Biochemist: The target is an RNA-binding protein from Hyphomicrobiales, or possibly one domain of it: MARQRERTDPPEPASPARQRIDLFIWHARFLRSRSAAADLVRKGHVRVNALRVTQPGHSLKTGDVLTLALPGRTWIVRVEAFSERRGPAEAGLALYTRLDAAMDATSA

The starting binder is a nanobody, numbered sequentially along its chain: EVQLVESGGGVVQPGGSLRLSCVASRIIFSKRVMAWYRQTPGNQRDWLATINPSGSGAYADSVKGRFTVSRDNAKNTVYLQMNSLRPEDTALYYCRDLYSDYWGQGTLVTVSS

Structure prediction before any mutation:
Amino acid sequence: MARQRERTDPPEPASPARQRIDLFIWHARFLRSRSAAADLVRKGHVRVNALRVTQPGHSLKTGDVLTLALPGRTWIVRVEAFSERRGPAEAGLALYTRLDAAMDATSA
Amino acid sequence: EVQLVESGGGVVQPGGSLRLSCVASRIIFSKRVMAWYRQTPGNQRDWLATINPSGSGAYADSVKGRFTVSRDNAKNTVYLQMNSLRPEDTALYYCRDLYSDYWGQGTLVTVSS
């Protein structure tokens, strides 16, 4: 029996190249809980690059364009980055760019 | 524990420009989400800009088009380029690592003729 036994590999760097869509929605603070984010996806309220996605584990990459049909408002965002955890609101704002014309003051 | 040191503040005329710097230590800077805030006397700190590890930024509407946030991961530094300065931009400017409660002492910007 080899005596060298790595208990657990150290985690990889915290900014992965990809992230599950339910985790991203939650980290970016579109919804209060990860389970609510997963439900939004399962119910068909999310599109990635114009295609409906229903699997909460769908893997996003930077540059993907999400359409999120949230209560009261539809959001269109481009994914800019991923975080290892859910941070404060100002950190969530940096994870995406809003493409929704109603929120961009210069593109009427 | 995070240490942040802001610099580059000063007195400038309306329409002028300044570049603020914030040097961070005791963090893995390349993985941090950094932000700039400002505060005037008697008011809450206002968020201005955030920059993620990849270099993409987000801005408050009040500064969009005039201010640009950037970072140099090799120097553990985040910058705020401020153009077309107005008297209402007079404030104490802070940088922040958004995953900590640390605020530096700030750097004062005064826009006055």
């Amino acid at each position: 029996m080899a005596r060298q036994r790595e208990r657990t590999d150290p985690p990889e760097p915290a900014s992965p190249a990809r992230q599950r869509i339910d985790l991203f929605i939650w980290h970016a603070r579109f919804l209060r809980s990860r389970s609510a984010a997963a439900d939004l996806v399962r119910k068909g309220h999310v599109r990635v690059n114009a295609l409906r996605v229903t699997q909460p584990g769908h893997s996003l990459k930077t540059g993907d364009v999400l359409t999120l049909a949230l209560p009261g408002r539809t959001w269109i965002v481009r994914v800019e980055a991923f975080s290892e955890r859910r941070g404060p609101a100002e950190a969530g704002l940096a994870l995406y760019t809003r493409l929704d014309a109603a929120m961009d003051a210069t593109s009427a | 524990e995070v240490q942040l040191v802001e610099s580059g503040g000063g007195v400038v005329q309306p329409g002028g420009s300044l570049r603020l710097s914030c040097v961070a230590s005791r963090i893995i800077f390349s993985k941090r989400v950094m932000a700039w805030y400002r505060q005037t006397p008697g008011n809450q700190r206002d968020w201005l800009a955030t920059i993620n590890p990849s270099g993409s930024g987000a801005y408050a509407d009040s500064v969009k088009g005039r201010f640009t946030v950037s970072r140099d991961n090799a120097k553990n530094t985040v910058y705020l380029q401020m153009n077309s300065l107005r008297p209402e931009d007079t404030a104490l400017y802070y940088c922040r690592d958004l995953y900590s409660d640390y605020w530096g002492q700030g750097t004062l910007v005064t826009v006055s003729s």

Structural biologist: All the structures and outcomes here come from computation, not experiment.

Biochemist: With L98→I and Y99→F in CDR3, does the binder become less sticky toward the target?

Structural biologist: Yes, it is predicted to be less sticky. In the parent sequence, our running best, L98 rests against target E90 and A91, and Y99 against target R85, G87 and P88. The variant has no reliable modelled placement, so neither the altered branching nor the missing hydroxyl can be singled out.

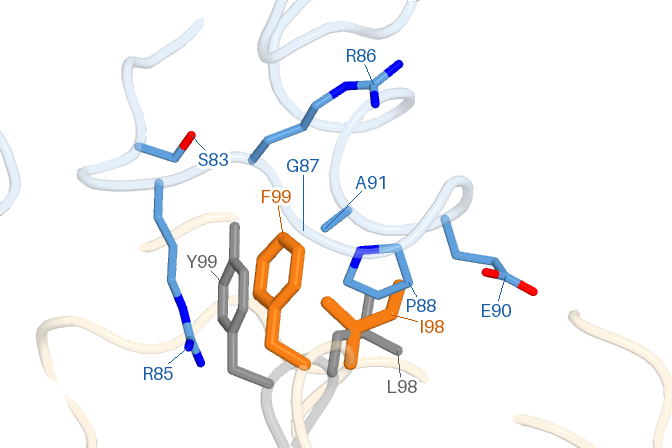
L98→I and Y99→F overlaid on the parent pose near target R85, P88 and E90, with old side chains gray, new ones orange and target residues blue. These views use one predicted model apiece and draw its polar contacts as dashes; the discussion ignores those that don't recur across predictions.

Biochemist: Judge K31→M in CDR1 with T50→K in CDR2: does binding drop?

Structural biologist: Yes, predicted binding drops. K31 touches target P13, while T50 hydrogen-bonds to the backbone of target E90 and lies against A94. The variant cannot be placed dependably. A long lysine may not fit threonine's niche, though either replacement could be responsible.

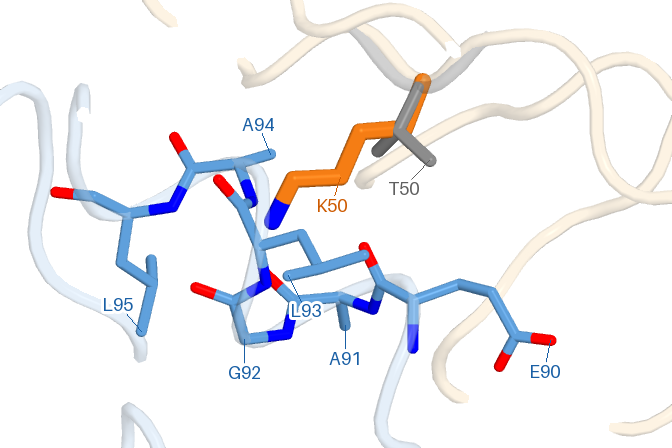
T50→K overlaid on the parent pose near target E90 and A94.

Biochemist: Does N52→W with A58→W, both in CDR2, enhance affinity?

Structural biologist: No, predicted affinity is diminished. N52 meets target A81 and hydrogen-bonds to the A94 backbone, and A58 sits against target L93. No convincing complex emerges, perhaps because the bulky rings crowd places where small side chains fit closely.

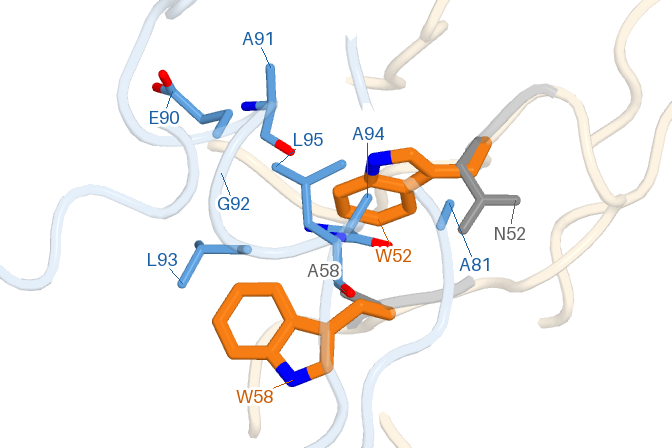
N52→W and A58→W overlaid on the parent pose near target A81, L93 and A94.

Biochemist: Would K31→R with S54→L in CDR2 hurt the binder's grip?

Structural biologist: No, the modelled grip improves, and this becomes the parent sequence. Where K31 touched target P13, R31 forms a salt bridge with target E12 and meets A14 and E84. S54 only grazed target E80 and A81, whereas L54 settles against A81. The binder also moves, and its S30 gains a hydrogen bond to the target's P13 backbone. Charge pairing and added nonpolar contact may both help.

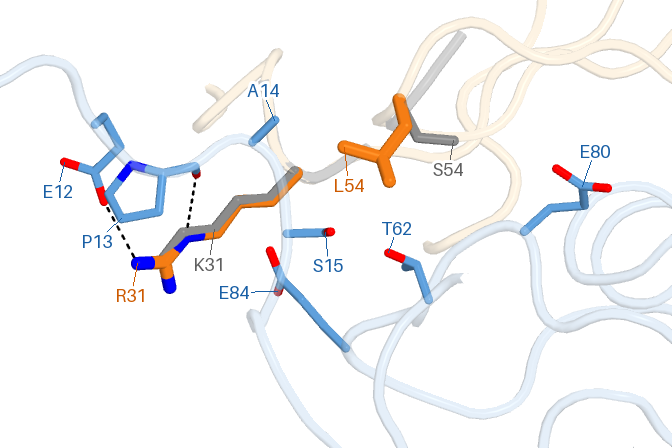
K31→R and S54→L near target E12, E80 and E84, with the old binder overlaid on the new pose.

Biochemist: Does Y99→T make the binder less sticky?

Structural biologist: Yes, far less sticky, by prediction. Y99 now lies along target S83, E84 and R85 and hydrogen-bonds to the E84 backbone. With threonine, the binding position becomes uncertain. Its short side chain probably cannot cover enough of that loop.

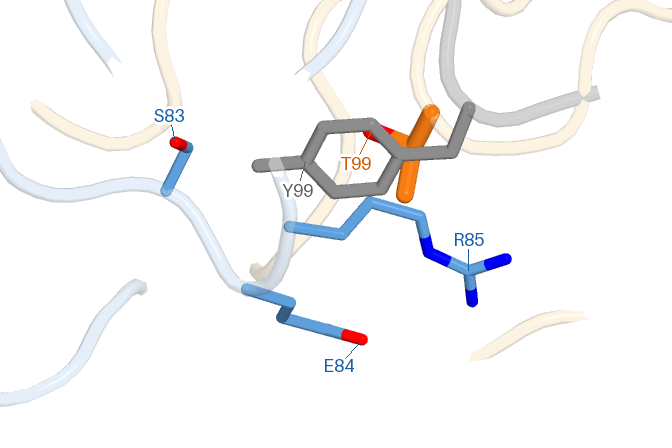
Y99→T overlaid on the parent pose near target S83, E84 and R85.

Biochemist: Judge V33→M in CDR1: does binding drop?

Structural biologist: No, predicted binding climbs sharply, and the replacement is kept. V33 reached only target A91, while M33 also reaches S83 and L95, although binder Y99 loses touch with S83. The longer, flexible side chain seems to fill nonpolar space beside the target's helix.

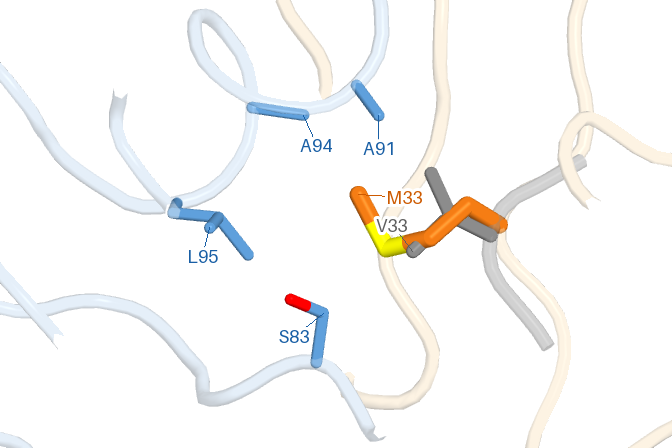
V33→M near target S83, A91 and L95.

Biochemist: Does I28→T with S30→A, both in CDR1, enhance affinity over the parent sequence?

Structural biologist: No, computed affinity is comparable, so the parent stays. Neither residue at 28 holds a consistent contact. S30 by now only brushes target E12, P13 and A14, and alanine brushes A14. Binder R31 picks up contact with A14, without evident benefit.

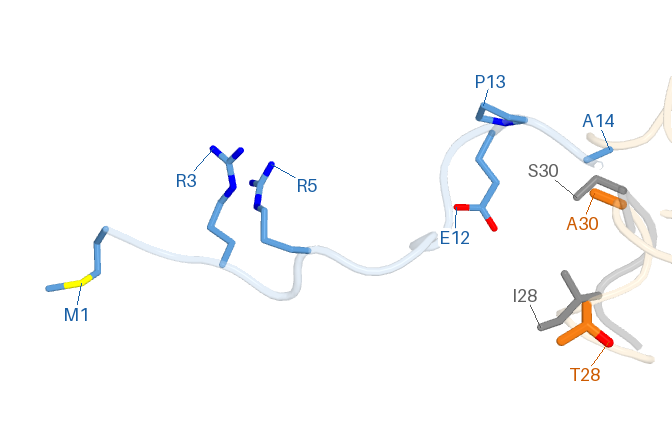
I28→T and S30→A near target E12, P13 and A14.

Biochemist: Would M33→Y with T50→R hurt the grip?

Structural biologist: Yes, the predicted grip weakens greatly. M33's fit against target S83, A91 and L95 and T50's bond to the target's E90 backbone give way to an unresolved complex. Either larger residue could crowd the helix. Both designs with a long, positive residue at 50 fare poorly despite the nearby glutamate, but neither isolates it.

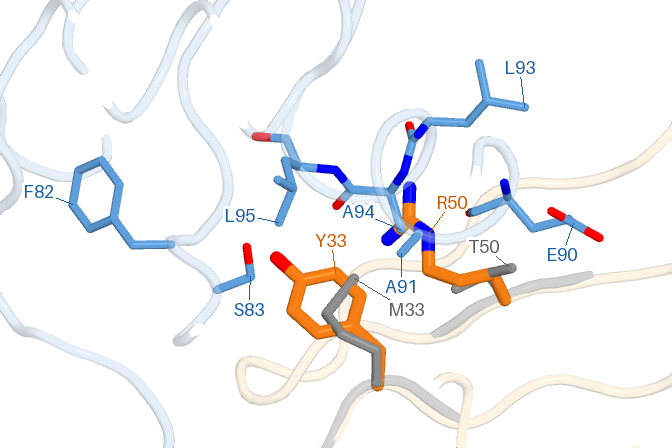
M33→Y and T50→R overlaid on the parent pose near target E90, A91 and L95.

Biochemist: With I28→M and R31→N, is the binder less sticky?

Structural biologist: Yes, it is expected to be less sticky. M28 gains contact with target E12, but R31's salt bridges to target E12 and E84 are exchanged for a hydrogen bond from N31 to E84. Binder M33 also leaves target S83. Losing the positive charge between acidic residues is a plausible cause.

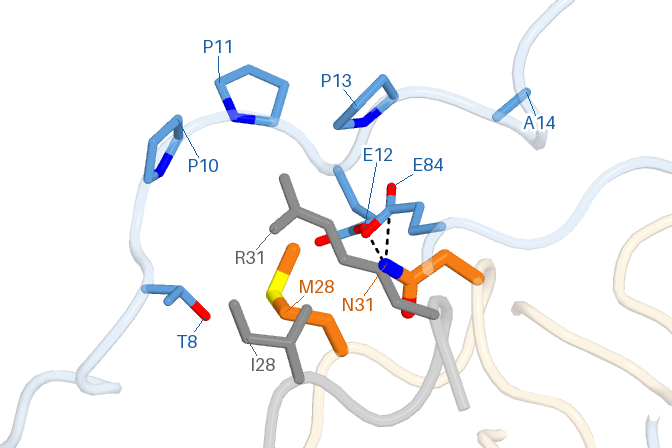
I28→M and R31→N near target E12 and E84.

Biochemist: Judge S30→A alone: does binding drop?

Structural biologist: No, it holds steady in the prediction, and the parent is retained. Light contact with target E12, P13 and A14 shrinks to A14 alone. Binder M33 and Y99 ease away from target S83 and E84, respectively, at no clear cost. The serine hydroxyl appears dispensable.

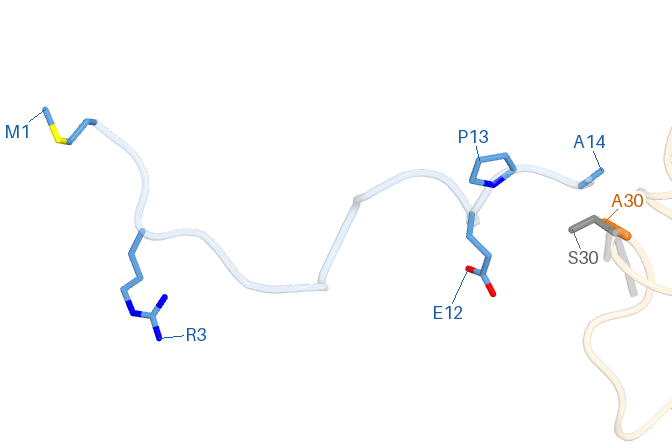
S30→A near target E12, P13 and A14.

Biochemist: Does S30→N with L54→E enhance affinity?

Structural biologist: No, modelled affinity is diminished. N30 stays peripheral, like serine. E54 keeps leucine's contact with target A81 and adds a hydrogen bond to target S15, while binder M33 loses target S83. The new bond may not repay the cost of putting a negative charge near target E80.

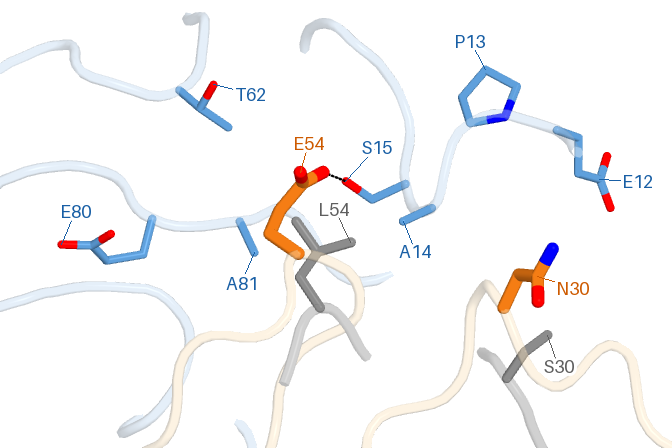
S30→N and L54→E near target S15, E80 and A81.

Biochemist: Would P53→F in CDR2 hurt the grip?

Structural biologist: Yes, it should weaken binding, according to the prediction. Proline lies against target A14 and S15, and phenylalanine against S15 and S83. Binder R31 loosens from target E84, M33 trades target S83 for A94, and Y99 loses its bond to the E84 backbone. Proline's compact, rigid ring may keep the surrounding residues in position.

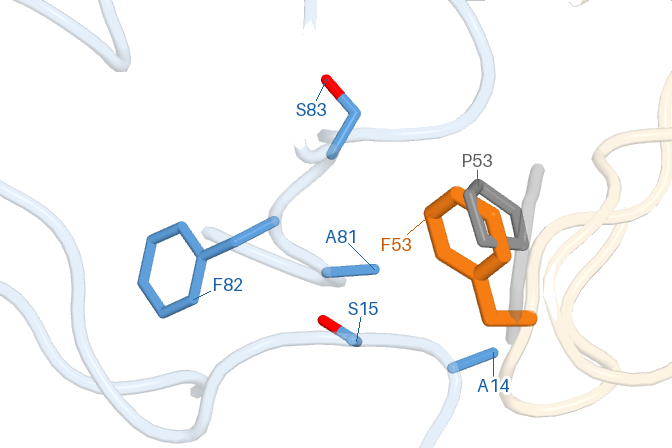
P53→F near target A14, S15 and S83.

Biochemist: With R32→S in CDR1 and Y99→L, does the binder become less sticky?

Structural biologist: No, it is predicted to become stickier, and both replacements carry forward. Neither residue at 32 makes lasting contact. Y99 bonded to the target's E84 backbone, whereas L99 lies against target R85 and hydrogen-bonds to it through its own backbone. Leucine may offer enough nonpolar bulk without a ring, but R32→S could contribute indirectly.

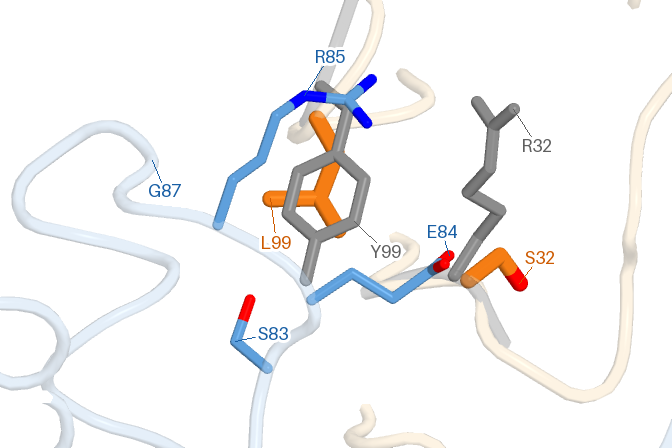
R32→S and Y99→L near target E84 and R85, with the old binder overlaid on the new pose.

Biochemist: Judge L54→N with R96→Y in CDR3: does binding drop?

Structural biologist: Yes, predicted binding drops steeply. L54 sat against target A81, and R96 skimmed target P88 and E90. The binder now docks differently, with N54 grazing target R47 and Y96 hydrogen-bonding to target R78 and touching M103. These contacts belong to another arrangement, so they say little about which replacement unsettles the original.

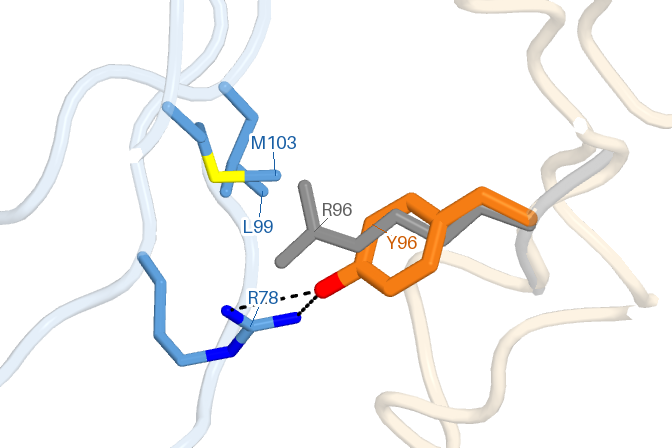
R96→Y near target R78 and M103, with the old binder overlaid on the new pose.

Biochemist: Does P53→V with A58→S enhance affinity?

Structural biologist: No, computed affinity is greatly diminished. Valine keeps proline's contact with target S15, but S58 scarcely meets target L93 and A94, where alanine sat snugly. Binder T50 also loosens from target E90. A hydroxyl may suit that nonpolar patch poorly, and losing proline may change the loop's shape.

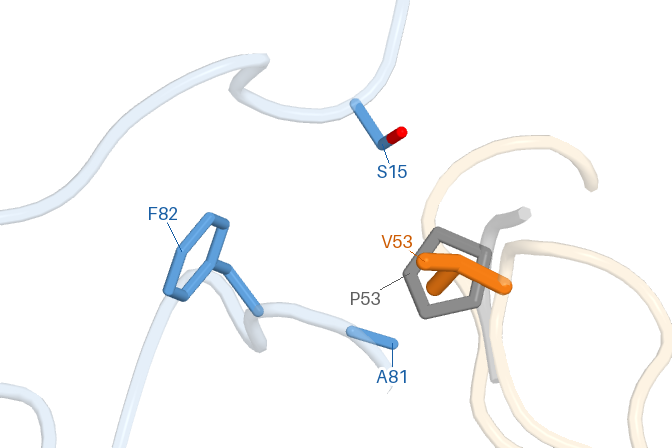
P53→V near target S15, A81 and F82.

Biochemist: Would P53→L with L99→D hurt the grip?

Structural biologist: Yes, the modelled grip is much weaker. The contacts of P53 with target S15 and of binder L99 with target R85 disappear, and neither new residue engages consistently. The binder shifts, and its R31 loses the salt bridge to target E84. Aspartate might seem a partner for R85, but it is short and may be repelled by E84.

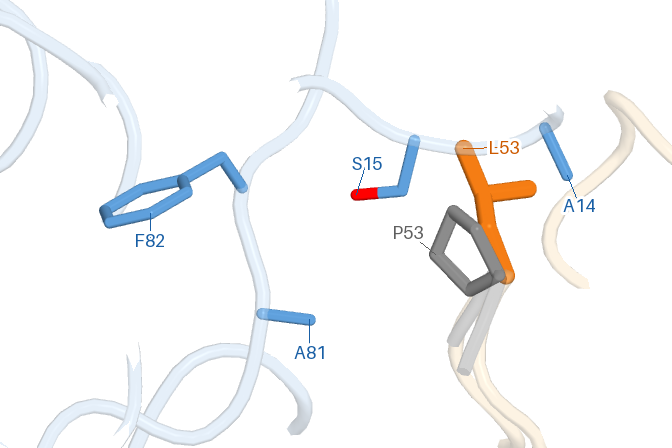
P53→L near target A14, S15 and A81.

Biochemist: Which design comes out best overall?

Structural biologist: The one carrying K31→R, R32→S, V33→M, S54→L and Y99→L. It has a confidently modelled interface and is predicted to bind far better than the start: EVQLVESGGGVVQPGGSLRLSCVASRIIFSRSMMAWYRQTPGNQRDWLATINPLGSGAYADSVKGRFTVSRDNAKNTVYLQMNSLRPEDTALYYCRDLLSDYWGQGTLVTVSS

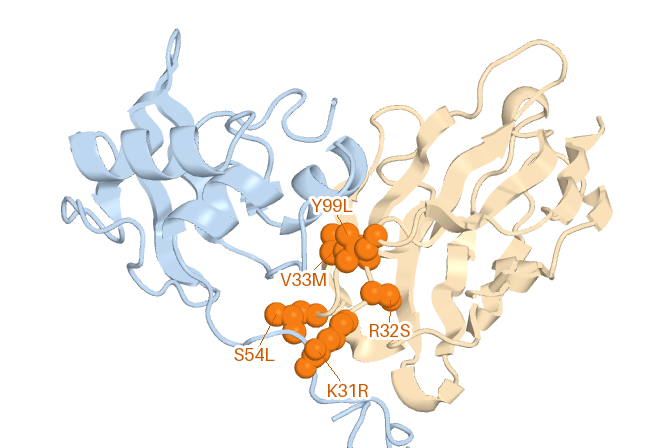
The final complex, with the target pale blue, the binder pale orange and side chains that differ from the start as orange spheres.

Biochemist: What does this target want from a binder?

Structural biologist: The predictions favor a close fit around the target's helix at E90 to L95. Flexible, nonpolar M33 against target A91 and L95 is the clearest gain from a single replacement. Binder W47, A58 and L98 add nonpolar contact, while Y37 hydrogen-bonds to target E90, and T50 and N52 to the helix backbone. Framework residues Y37 and W47 are never varied, so their importance is inferred from contacts.

Along the target's loops, the predictions favor arginine at binder position 31 near target E84, proline at 53 beside target S15, and leucines at 54 and 99 against target A81 and R85. The arginine and both leucines arrive in paired replacements, so their individual shares are uncertain. Position 30 tolerates alanine.

They disfavor replacing P53 or shortening residue 99 to threonine. With less certainty, since these come in pairs, they also disfavor long positive residues at 50, large rings at 33, 52 or 58, neutral residues at 31, and polar or acidic ones at 54, 58 or 99.